The surface this nanobody covers on ClpS, the bacterial adaptor of the ATP-dependent Clp protease, is mostly helical. It combines a patch of hydrophobic side chains with a lysine, a histidine, two aspartates and a glutamate from an adjoining loop. Every structure and every effect on binding described here is computed, and none has been measured.

The target sequence is: MKTELFPHLETIGEPESDTATIERFDAIEDNFAKAGNGYRVLLYNDDHTEVDDVIKQIIKATQCSVDKAVQIMLEAHHKGRAICYRGAREKCQKVALVLREIRLQCEVDCD

The starting nanobody is: QVQLVESGGGLVQPGRSLRLSCAASGYTGDMFLMAWYRQAPGKQRELVASITITGIPNYADSVKGRFTISRDNGKNTVYLQMNSLKPEDTAVYYCNVNMRSYWGQGTQVTVSS

Predicted complex (target, then binder):
């Protein structure tokens, strides 16, 4: 259960309510940055999709630079997977949907 | 049809240099990644160096500091400057575009006394 791709909404919504005073200010800023970028999209290696199509689709999905898209593709190829996007859950889900338009294998999980 | 024409190989003594060239034609997309591979007799083809469309290079550990990859996007050409050549560098050298399975005839590099 804890390894599910879509953690319970409670987990996302709960942690911010229960911190100490001064250290809470530092923790809040850290948690606020984490909550704003709490998710990631993992792209997996694919031996069937042409490299230029993978690169174009990463750019389409994430609006990253061509160099970043090439780096992501190379990392997925060499290491089996790469993080191609970090952000809010809803945006990560949209990125994953665009990647899947050409049947790329990807996951959305907590960062 | 994509055509890759490698040139510049030869027989040289250890410690000498060669410069390889590869012209790519017939490719109808962006050449996001150009690369040099090599294959020695009885061995698998291995990556030597790659370079992105914006000029960012990457090298195999065995050639770092000795080899320099470059490209001319206006000519669809990739180069490999090979310095301080060693007998271990003996191989047929192939260029590649976008990690596709298209290969040219390659160019032989032999480093021997």
């Amino acid at each position: 259960m804890k390894t599910e791709l879509f953690p319970h909404l409670e987990t996302i919504g709960e942690p911010e309510s229960d911190t100490a005073t001064i250290e809470r200010f530092d923790a809040i800023e850290d948690n606020f940055a984490k909550a704003g970028n709490g998710y990631r999209v993992l792209l997996y290696n694919d031996d069937h999709t042409e490299v230029d199509d993978v690169i174009k689709q990463i750019i389409k999905a994430t609006q990253c630079s061509v160099d970043k898209a090439v780096q992501i593709m190379l990392e997925a190829h060499h290491k089996g997977r790469a993080i191609c996007y970090r952000g809010a859950r809803e945006k990560c889900q949209k990125v994953a949907l665009v990647l899947r338009e050409i049947r790329l294998q990807c996951e959305v999980d907590c960062d | 049809q994509v055509q890759l024409v490698e040139s510049g190989g030869g027989l040289v003594q250890p410690g000498r240099s060669l410069r390889l060239s590869c012209a790519a034609s017939g490719y109808t997309g962006d050449m996001f990644l150009m690369a040099w591979y090599r294959q020695a007799p009885g061995k698998q083809r291995e990556l030597v160096a790659s370079i992105t469309i914006t000029g960012i290079p990457n090298y195999a550990d065995s050639v770092k500091g000795r080899f320099t990859i470059s490209r001319d996007n206006g000519k669809n050409t990739v180069y490999l400057q090979m310095n301080s050549l060693k007998p271990e560098d003996t191989a047929v050298y192939y260029c590649n575009v976008n990690m596709r399975s298209y290969w040219g005839q390659g160019t032989q590099v032999t480093v021997s006394s």

Numbering runs sequentially along each chain, with no antibody scheme. All mutations are in the nanobody, and each mutant is compared with the parent, meaning the best design so far.

F32Y adds a hydroxyl to a CDR1 ring that lies against the target's Asp52, Ile55, Lys56 and Val66. Predicted affinity is essentially unchanged. Tyr32 touches the same residues, so the ring probably does the work and the hydroxyl adds little. The parent keeps Phe32.

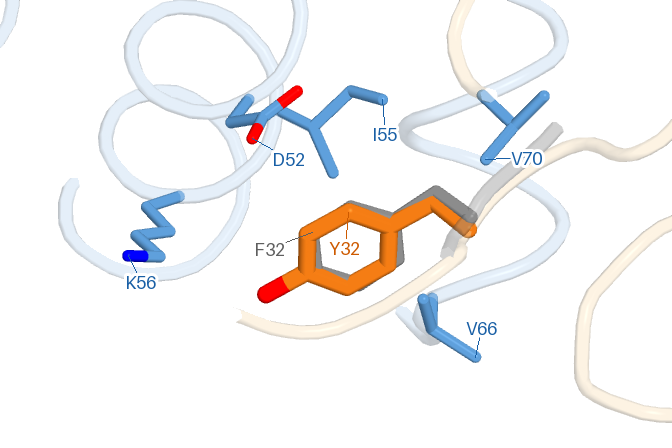
F32Y beside target Asp52, Ile55, Lys56, Val66 and Val70, with the old side chain gray, the new one orange and target residues blue. Only one of the repeated predictions is pictured each time, with dashes for its possible hydrogen bonds; the discussion ignores those that don't recur across predictions.

T52E replaces a CDR2 threonine that hydrogen bonds to the target's Asp67. This mutant is predicted to bind far more weakly, and no reliable complex emerges. Glutamate cannot donate that hydrogen bond and would bring a negative charge up to the aspartate, which is the likely problem.

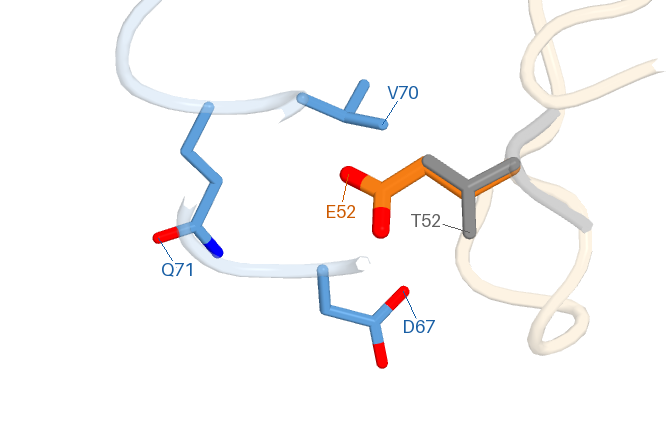
T52E laid onto the parent's pose, near target Asp67, Val70 and Gln71.

L33A shortens the CDR1 leucine resting on the target's Leu74. The mutation is predicted to be tolerated, with no real gain, and is not kept. Ala33 only grazes target Val70, and the nanobody shifts. Its Tyr37 now packs against and hydrogen bonds to target His78, perhaps making up for lost contacts with target Glu50, Val51 and Asp52.

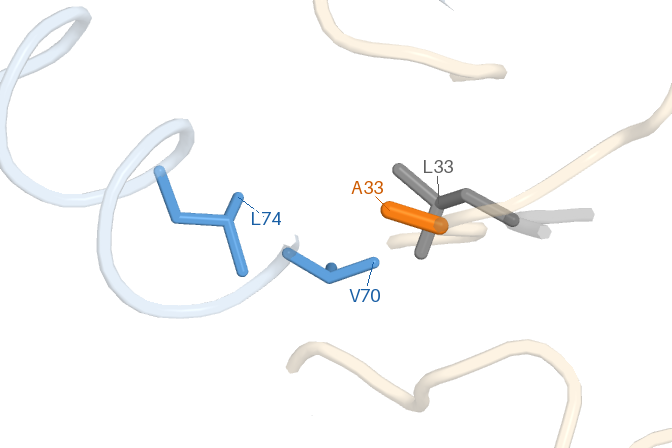
L33A with target Val70 and Leu74.

In CDR3, Asn98 sits against the target's Val51, and N98R puts a long, charged side chain there. Predicted affinity decreases sharply, with no dependable binding mode. Target Glu50 and Asp52 might look like inviting partners, but there is probably too little room for arginine.

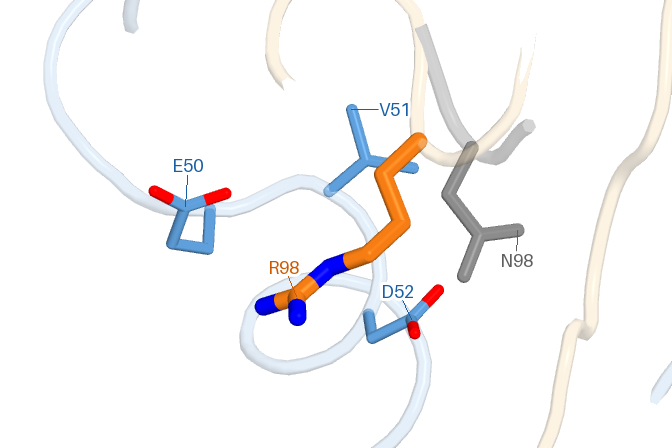
N98R near target Glu50, Val51 and Asp52.

Y27R + I53F + R100F touches every CDR. Tyr27 hydrogen bonds to target Asp52, Ile53 brushes target Val66, and Arg100 forms salt bridges with target Glu50 and Asp52. The combination is predicted to be very damaging. There is no trustworthy complex to inspect, so lost polar contacts cannot be separated from the effect of added bulk.

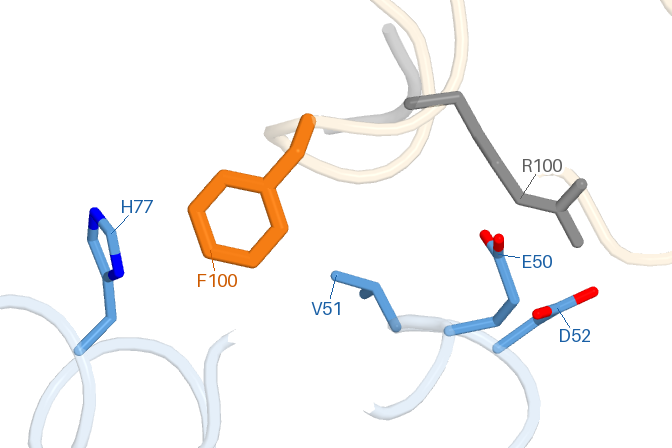
The R100F part of this mutant, with target Glu50, Val51, Asp52 and His77.

I53L + T54P changes the same lightly engaged Ile53 along with Thr54, which packs against and hydrogen bonds to the target's Asp67. Binding is predicted to be much weaker, and the nanobody finds no convincing placement. Proline has neither a hydroxyl nor a backbone NH and could distort CDR2, though I53L may contribute too.

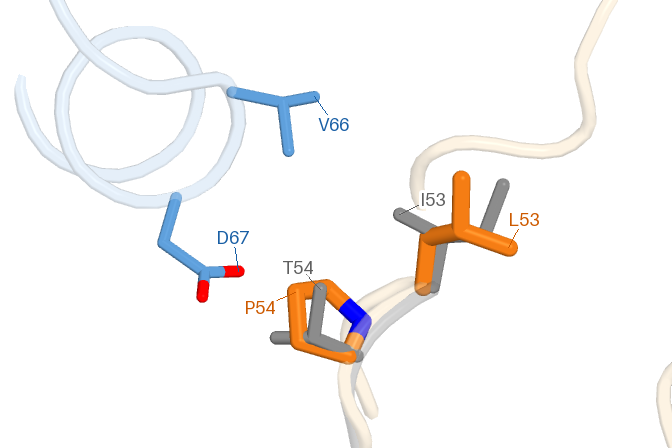
I53L + T54P laid onto the parent's pose, beside target Val66 and Asp67.

S50N + R100N swaps Ser50, which has no consistent target contact, and Arg100, the salt-bridge partner of target Glu50 and Asp52. This mutant is predicted to bind more tightly and becomes the parent. Neither asparagine makes a lasting contact, but the nanobody's Asp30 gains a salt bridge to target Lys56. Perhaps CDR1 settles better once the arginine is gone. Neither mutation is tried alone, but the pair shows that Arg100's salt bridges are dispensable.

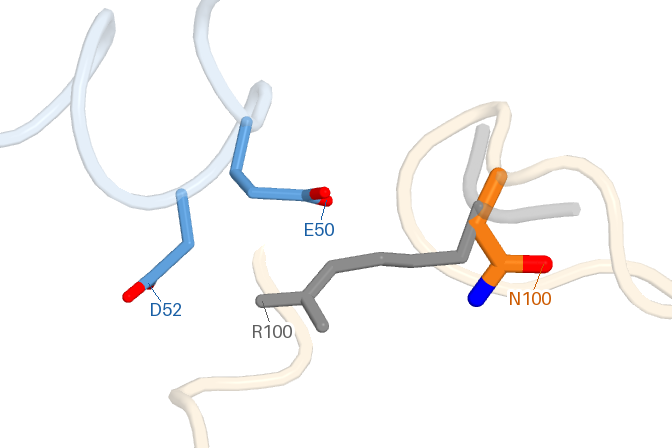
The R100N part of this mutant, with target Glu50 and Asp52.

M99L alters the CDR3 methionine, which in this parent lies on the target's Met73, Leu74 and His77. Predicted affinity increases, and the mutation is carried forward. Leu99 still packs against target Met73 and His77 but adds no partner, so the contacts alone don't explain the gain. A less flexible hydrophobic side chain may simply fit this patch at lower cost.

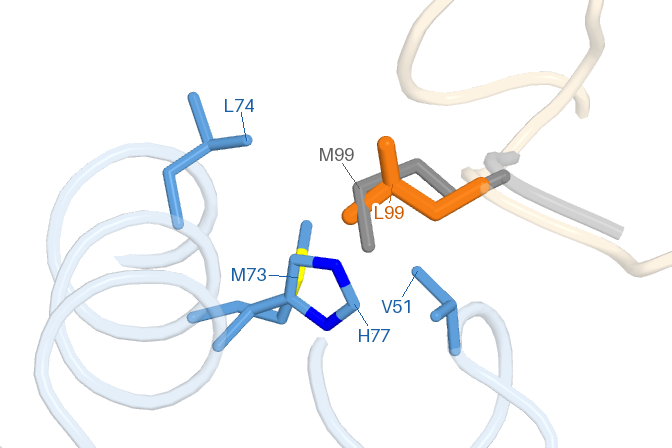
M99L among target Val51, Met73, Leu74 and His77.

L33I + T54Y + N98K changes the residues that meet target Leu74, Asp67 and Val51, respectively. The set is predicted to be severely damaging and gives no well-defined complex. Lys98 recalls the long cation of N98R, but tyrosine could equally crowd the target's Asp67, so the blame can't be assigned.

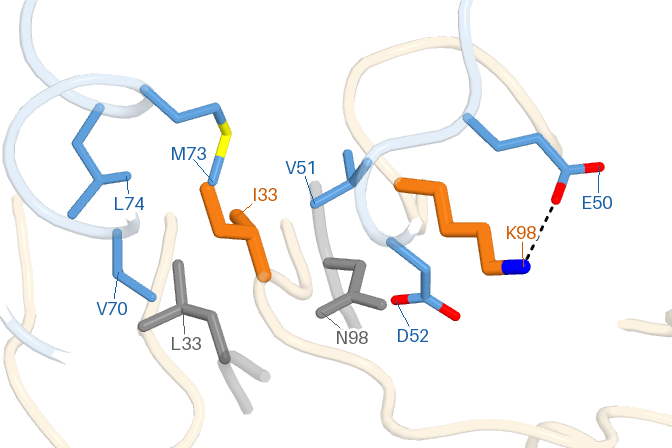
The L33I and N98K parts of this mutant, with target Glu50, Val51, Asp52, Val70, Met73 and Leu74.

N50F puts an aromatic ring where the nanobody's Asn50 just reaches target Leu74. Predicted affinity stays about level, and Asn50 remains. Phe50 packs on target Phe6 and Leu74, and the nanobody moves so that Phe32 and Leu33 meet target Val70. However, Thr52 loses its hydrogen bond to target Asp67, which may cancel the extra packing.

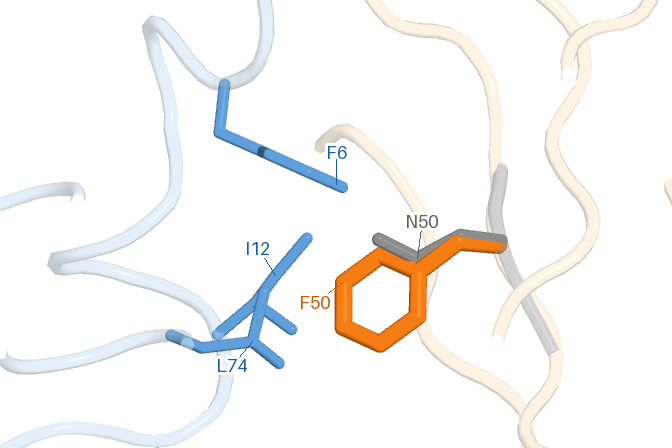
N50F with target Phe6, Ile12 and Leu74, the parent laid onto the new pose.

Gly29 in CDR1 makes only glancing contact with the target's Asp52, and G29D gives it an acidic side chain. The mutant is predicted to bind more weakly. Asp29 presses against that target aspartate, like charge beside like, and the salt bridge from Asp30 to target Lys56 disappears. Repulsion is plausible, as is a cost of replacing a flexible glycine.

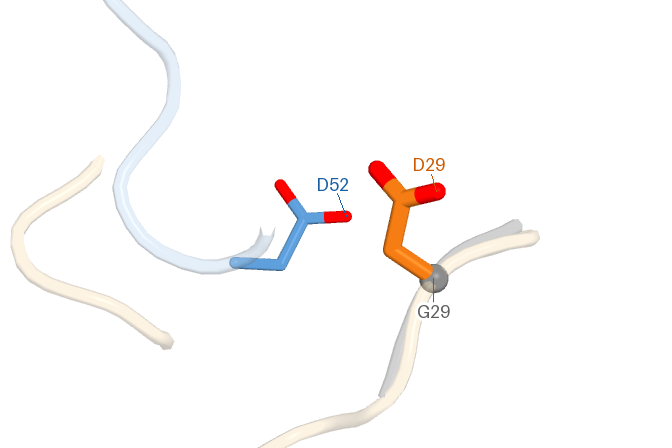
G29D beside target Asp52, the parent laid onto the new pose.

G29S tries a small, neutral side chain at the same glycine beside target Asp52. Predicted affinity decreases. Ser29 does hydrogen bond to the aspartate, and Leu99 reaches target Leu74, but Asp30 loses its backbone hydrogen bond to target Asp52 as its own charge moves away. The loop appears to trade one bond for another, so charge is unlikely to be the whole story at position 29.

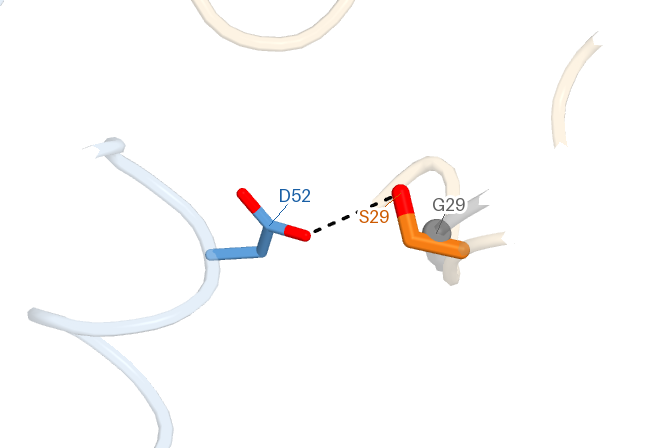
G29S beside target Asp52, the parent laid onto the new pose.

N98M offers a longer, nonpolar side chain in place of the asparagine against target Val51. It is predicted to be strongly damaging. Met98 touches both Val51 and Asp52 of the target, while the bridge from Asp30 to target Lys56 is lost. Since neutral methionine fares badly just as arginine does, size is the likelier difficulty.

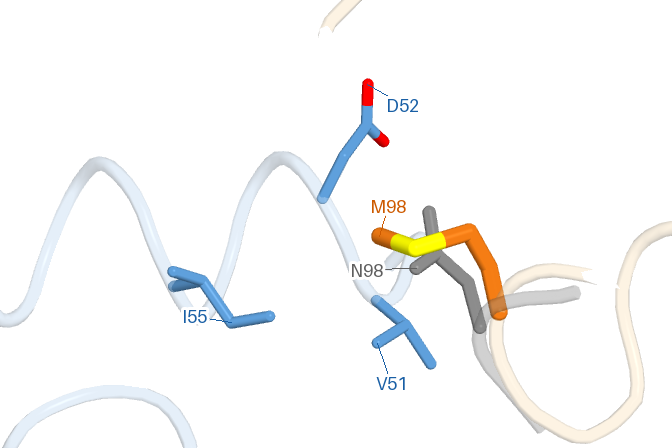
N98M with target Val51, Asp52 and Ile55.

F32H + L33I changes the ring spanning target Asp52, Ile55, Lys56 and Val66, plus the leucine on target Leu74. Predicted affinity falls steeply. Ile33 keeps its contact, and His32 hydrogen bonds to target Asp52 but no longer reaches Lys56 or Val66. The links from Asp30 to target Lys56 and from Thr52 to target Asp67 also break. A smaller, more polar ring probably covers this patch poorly, although L33I is never tested alone.

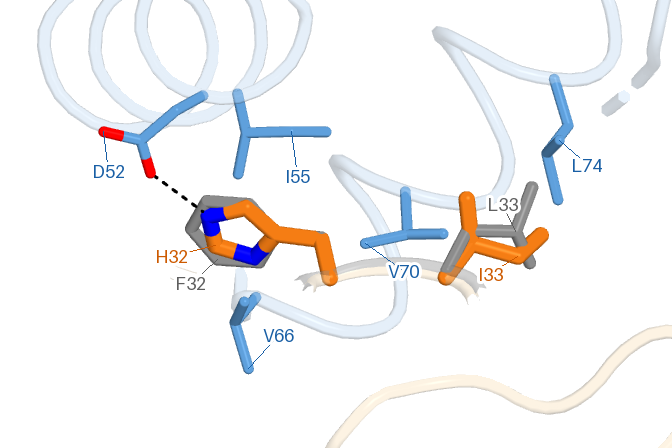
F32H + L33I with target Asp52, Ile55, Val66, Val70 and Leu74, the parent laid onto the new pose.

G29S + F32Y combines mutations at the glycine near target Asp52 and the ring lying between that residue and target Val66. The pair is predicted to bind more weakly. Tyr32 preserves the ring's contacts, but the nanobody shifts and Ser29 touches the aspartate without hydrogen bonding. Asp30 loses both its backbone bond and its salt bridge. The result resembles G29S alone, with no sign of rescue by tyrosine.

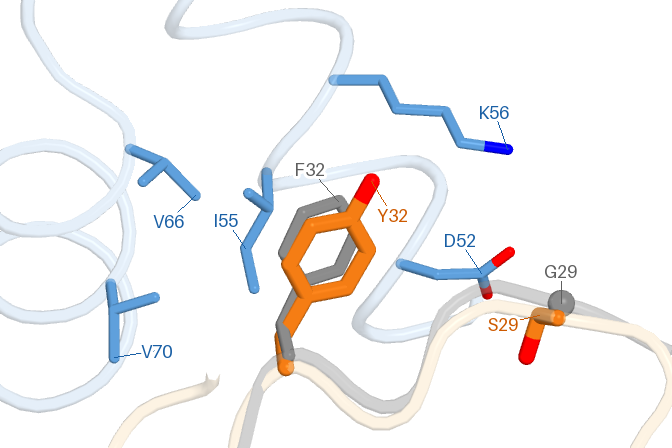
G29S + F32Y with target Asp52, Ile55, Lys56, Val66 and Val70.

D30G + N98A + L99A trims Asp30, which bridges to target Lys56 and bonds to target Asp52 through its backbone, Asn98 on target Val51, and Leu99 on target Met73 and His77. Binding is predicted to be far weaker. The nanobody shifts, Gly30 keeps just the backbone bond, and Tyr27 engages target Asp52. Both alanines reach only target Val51, Ala98 faintly. Losing the leucine's packing and the salt bridge could explain this, but the mutations aren't separated.

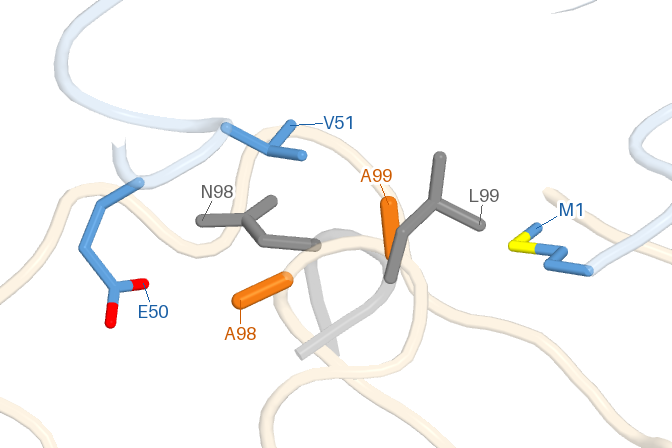
The N98A and L99A parts of this mutant, with target Met1, Glu50 and Val51, the parent laid onto the new pose.

G29P makes the glycine skimming target Asp52 rigid. The mutation is predicted to be damaging. Pro29 still hardly touches the aspartate, and the complex rearranges. Asp30 packs on target Lys56 and Leu99 on target Leu74, but Asp30's backbone bond to target Asp52 is gone. This parent's CDR1 seems to prefer glycine's freedom.

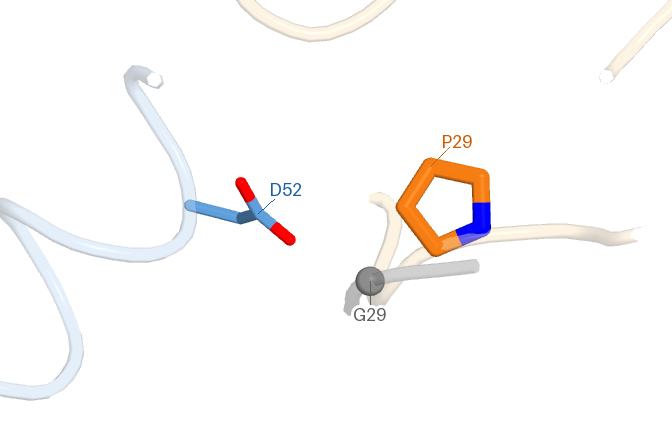
G29P beside target Asp52, the parent laid onto the new pose.

G29S + I56T + N98G changes the glycine by target Asp52, the CDR2 isoleucine against target Asp67, and the asparagine on target Val51. The combination is predicted to be advantageous and becomes the parent. Ser29 and the backbone of Phe32 hydrogen bond to target Asp52, replacing Asp30's backbone bond, and Asp30's charge moves away. Thr56 hydrogen bonds to target Asp67, Gly98 scarcely touches target Val51, and Leu33 and Thr54 gain packing on target Val70 and Val66, respectively.

Because G29S alone lowers predicted affinity, the gain presumably needs I56T, N98G or both. Threonine gives the target aspartate a polar partner, and glycine may let the nanobody sit closer, but neither is isolated.

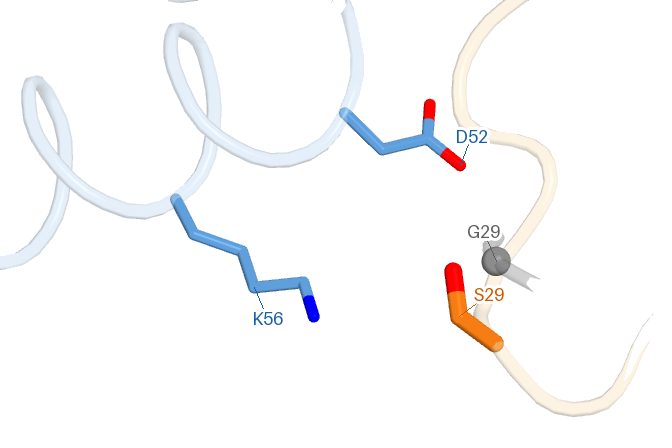
The G29S part of this mutant, with target Asp52 and Lys56.

That mutant is the best design overall. It carries G29S + S50N + I56T + N98G + M99L + R100N, has a confidently modelled interface, and is predicted to bind far more tightly than the starting nanobody.

Its sequence is: QVQLVESGGGLVQPGRSLRLSCAASGYTSDMFLMAWYRQAPGKQRELVANITITGTPNYADSVKGRFTISRDNGKNTVYLQMNSLKPEDTAVYYCNVGLNSYWGQGTQVTVSS

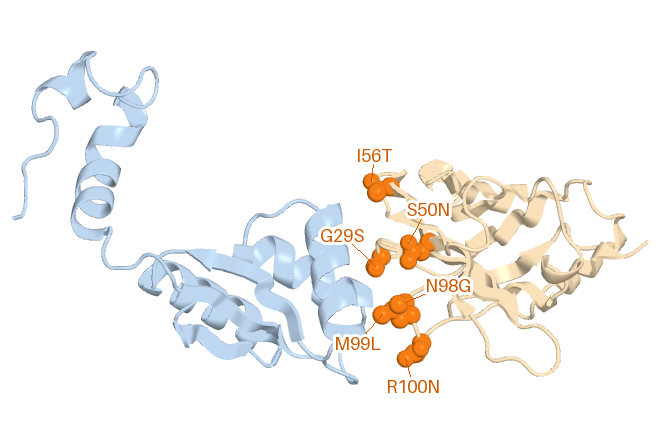
The whole final complex, with the target pale blue, the nanobody pale orange and side chains that differ from the start as orange spheres.

For this surface, the predictions favor neutral hydrogen-bond donors at the target's acidic residues. The nanobody's Thr52, Thr54 and Thr56 surround target Asp67, while Tyr27, Ser29 and the Phe32 backbone engage target Asp52, and Tyr102 reaches target Glu50. Serine at 29 appears in an improved design only alongside I56T + N98G. Salt bridges seem optional, since Arg100 can go and Asp30's bridge is not among the final design's steady contacts.

Between these polar anchors, the predictions favor fitted hydrophobic packing. Position 32 suits phenylalanine, or tyrosine, across target Ile55, Lys56 and Val66. Position 99 suits leucine on target Val51, Met73, Leu74 and His77. Leu33 covers target Val70 and Leu74, though alanine is tolerated there in the starting design, and position 50 is also forgiving.

The things to avoid, by these predictions, are new acidic side chains facing target Asp52 or Asp67, long side chains at nanobody position 98, and proline at 29. Mutants that replace Thr54, put histidine at 32 or cut 99 to alanine also fare badly, though each carries other mutations as well.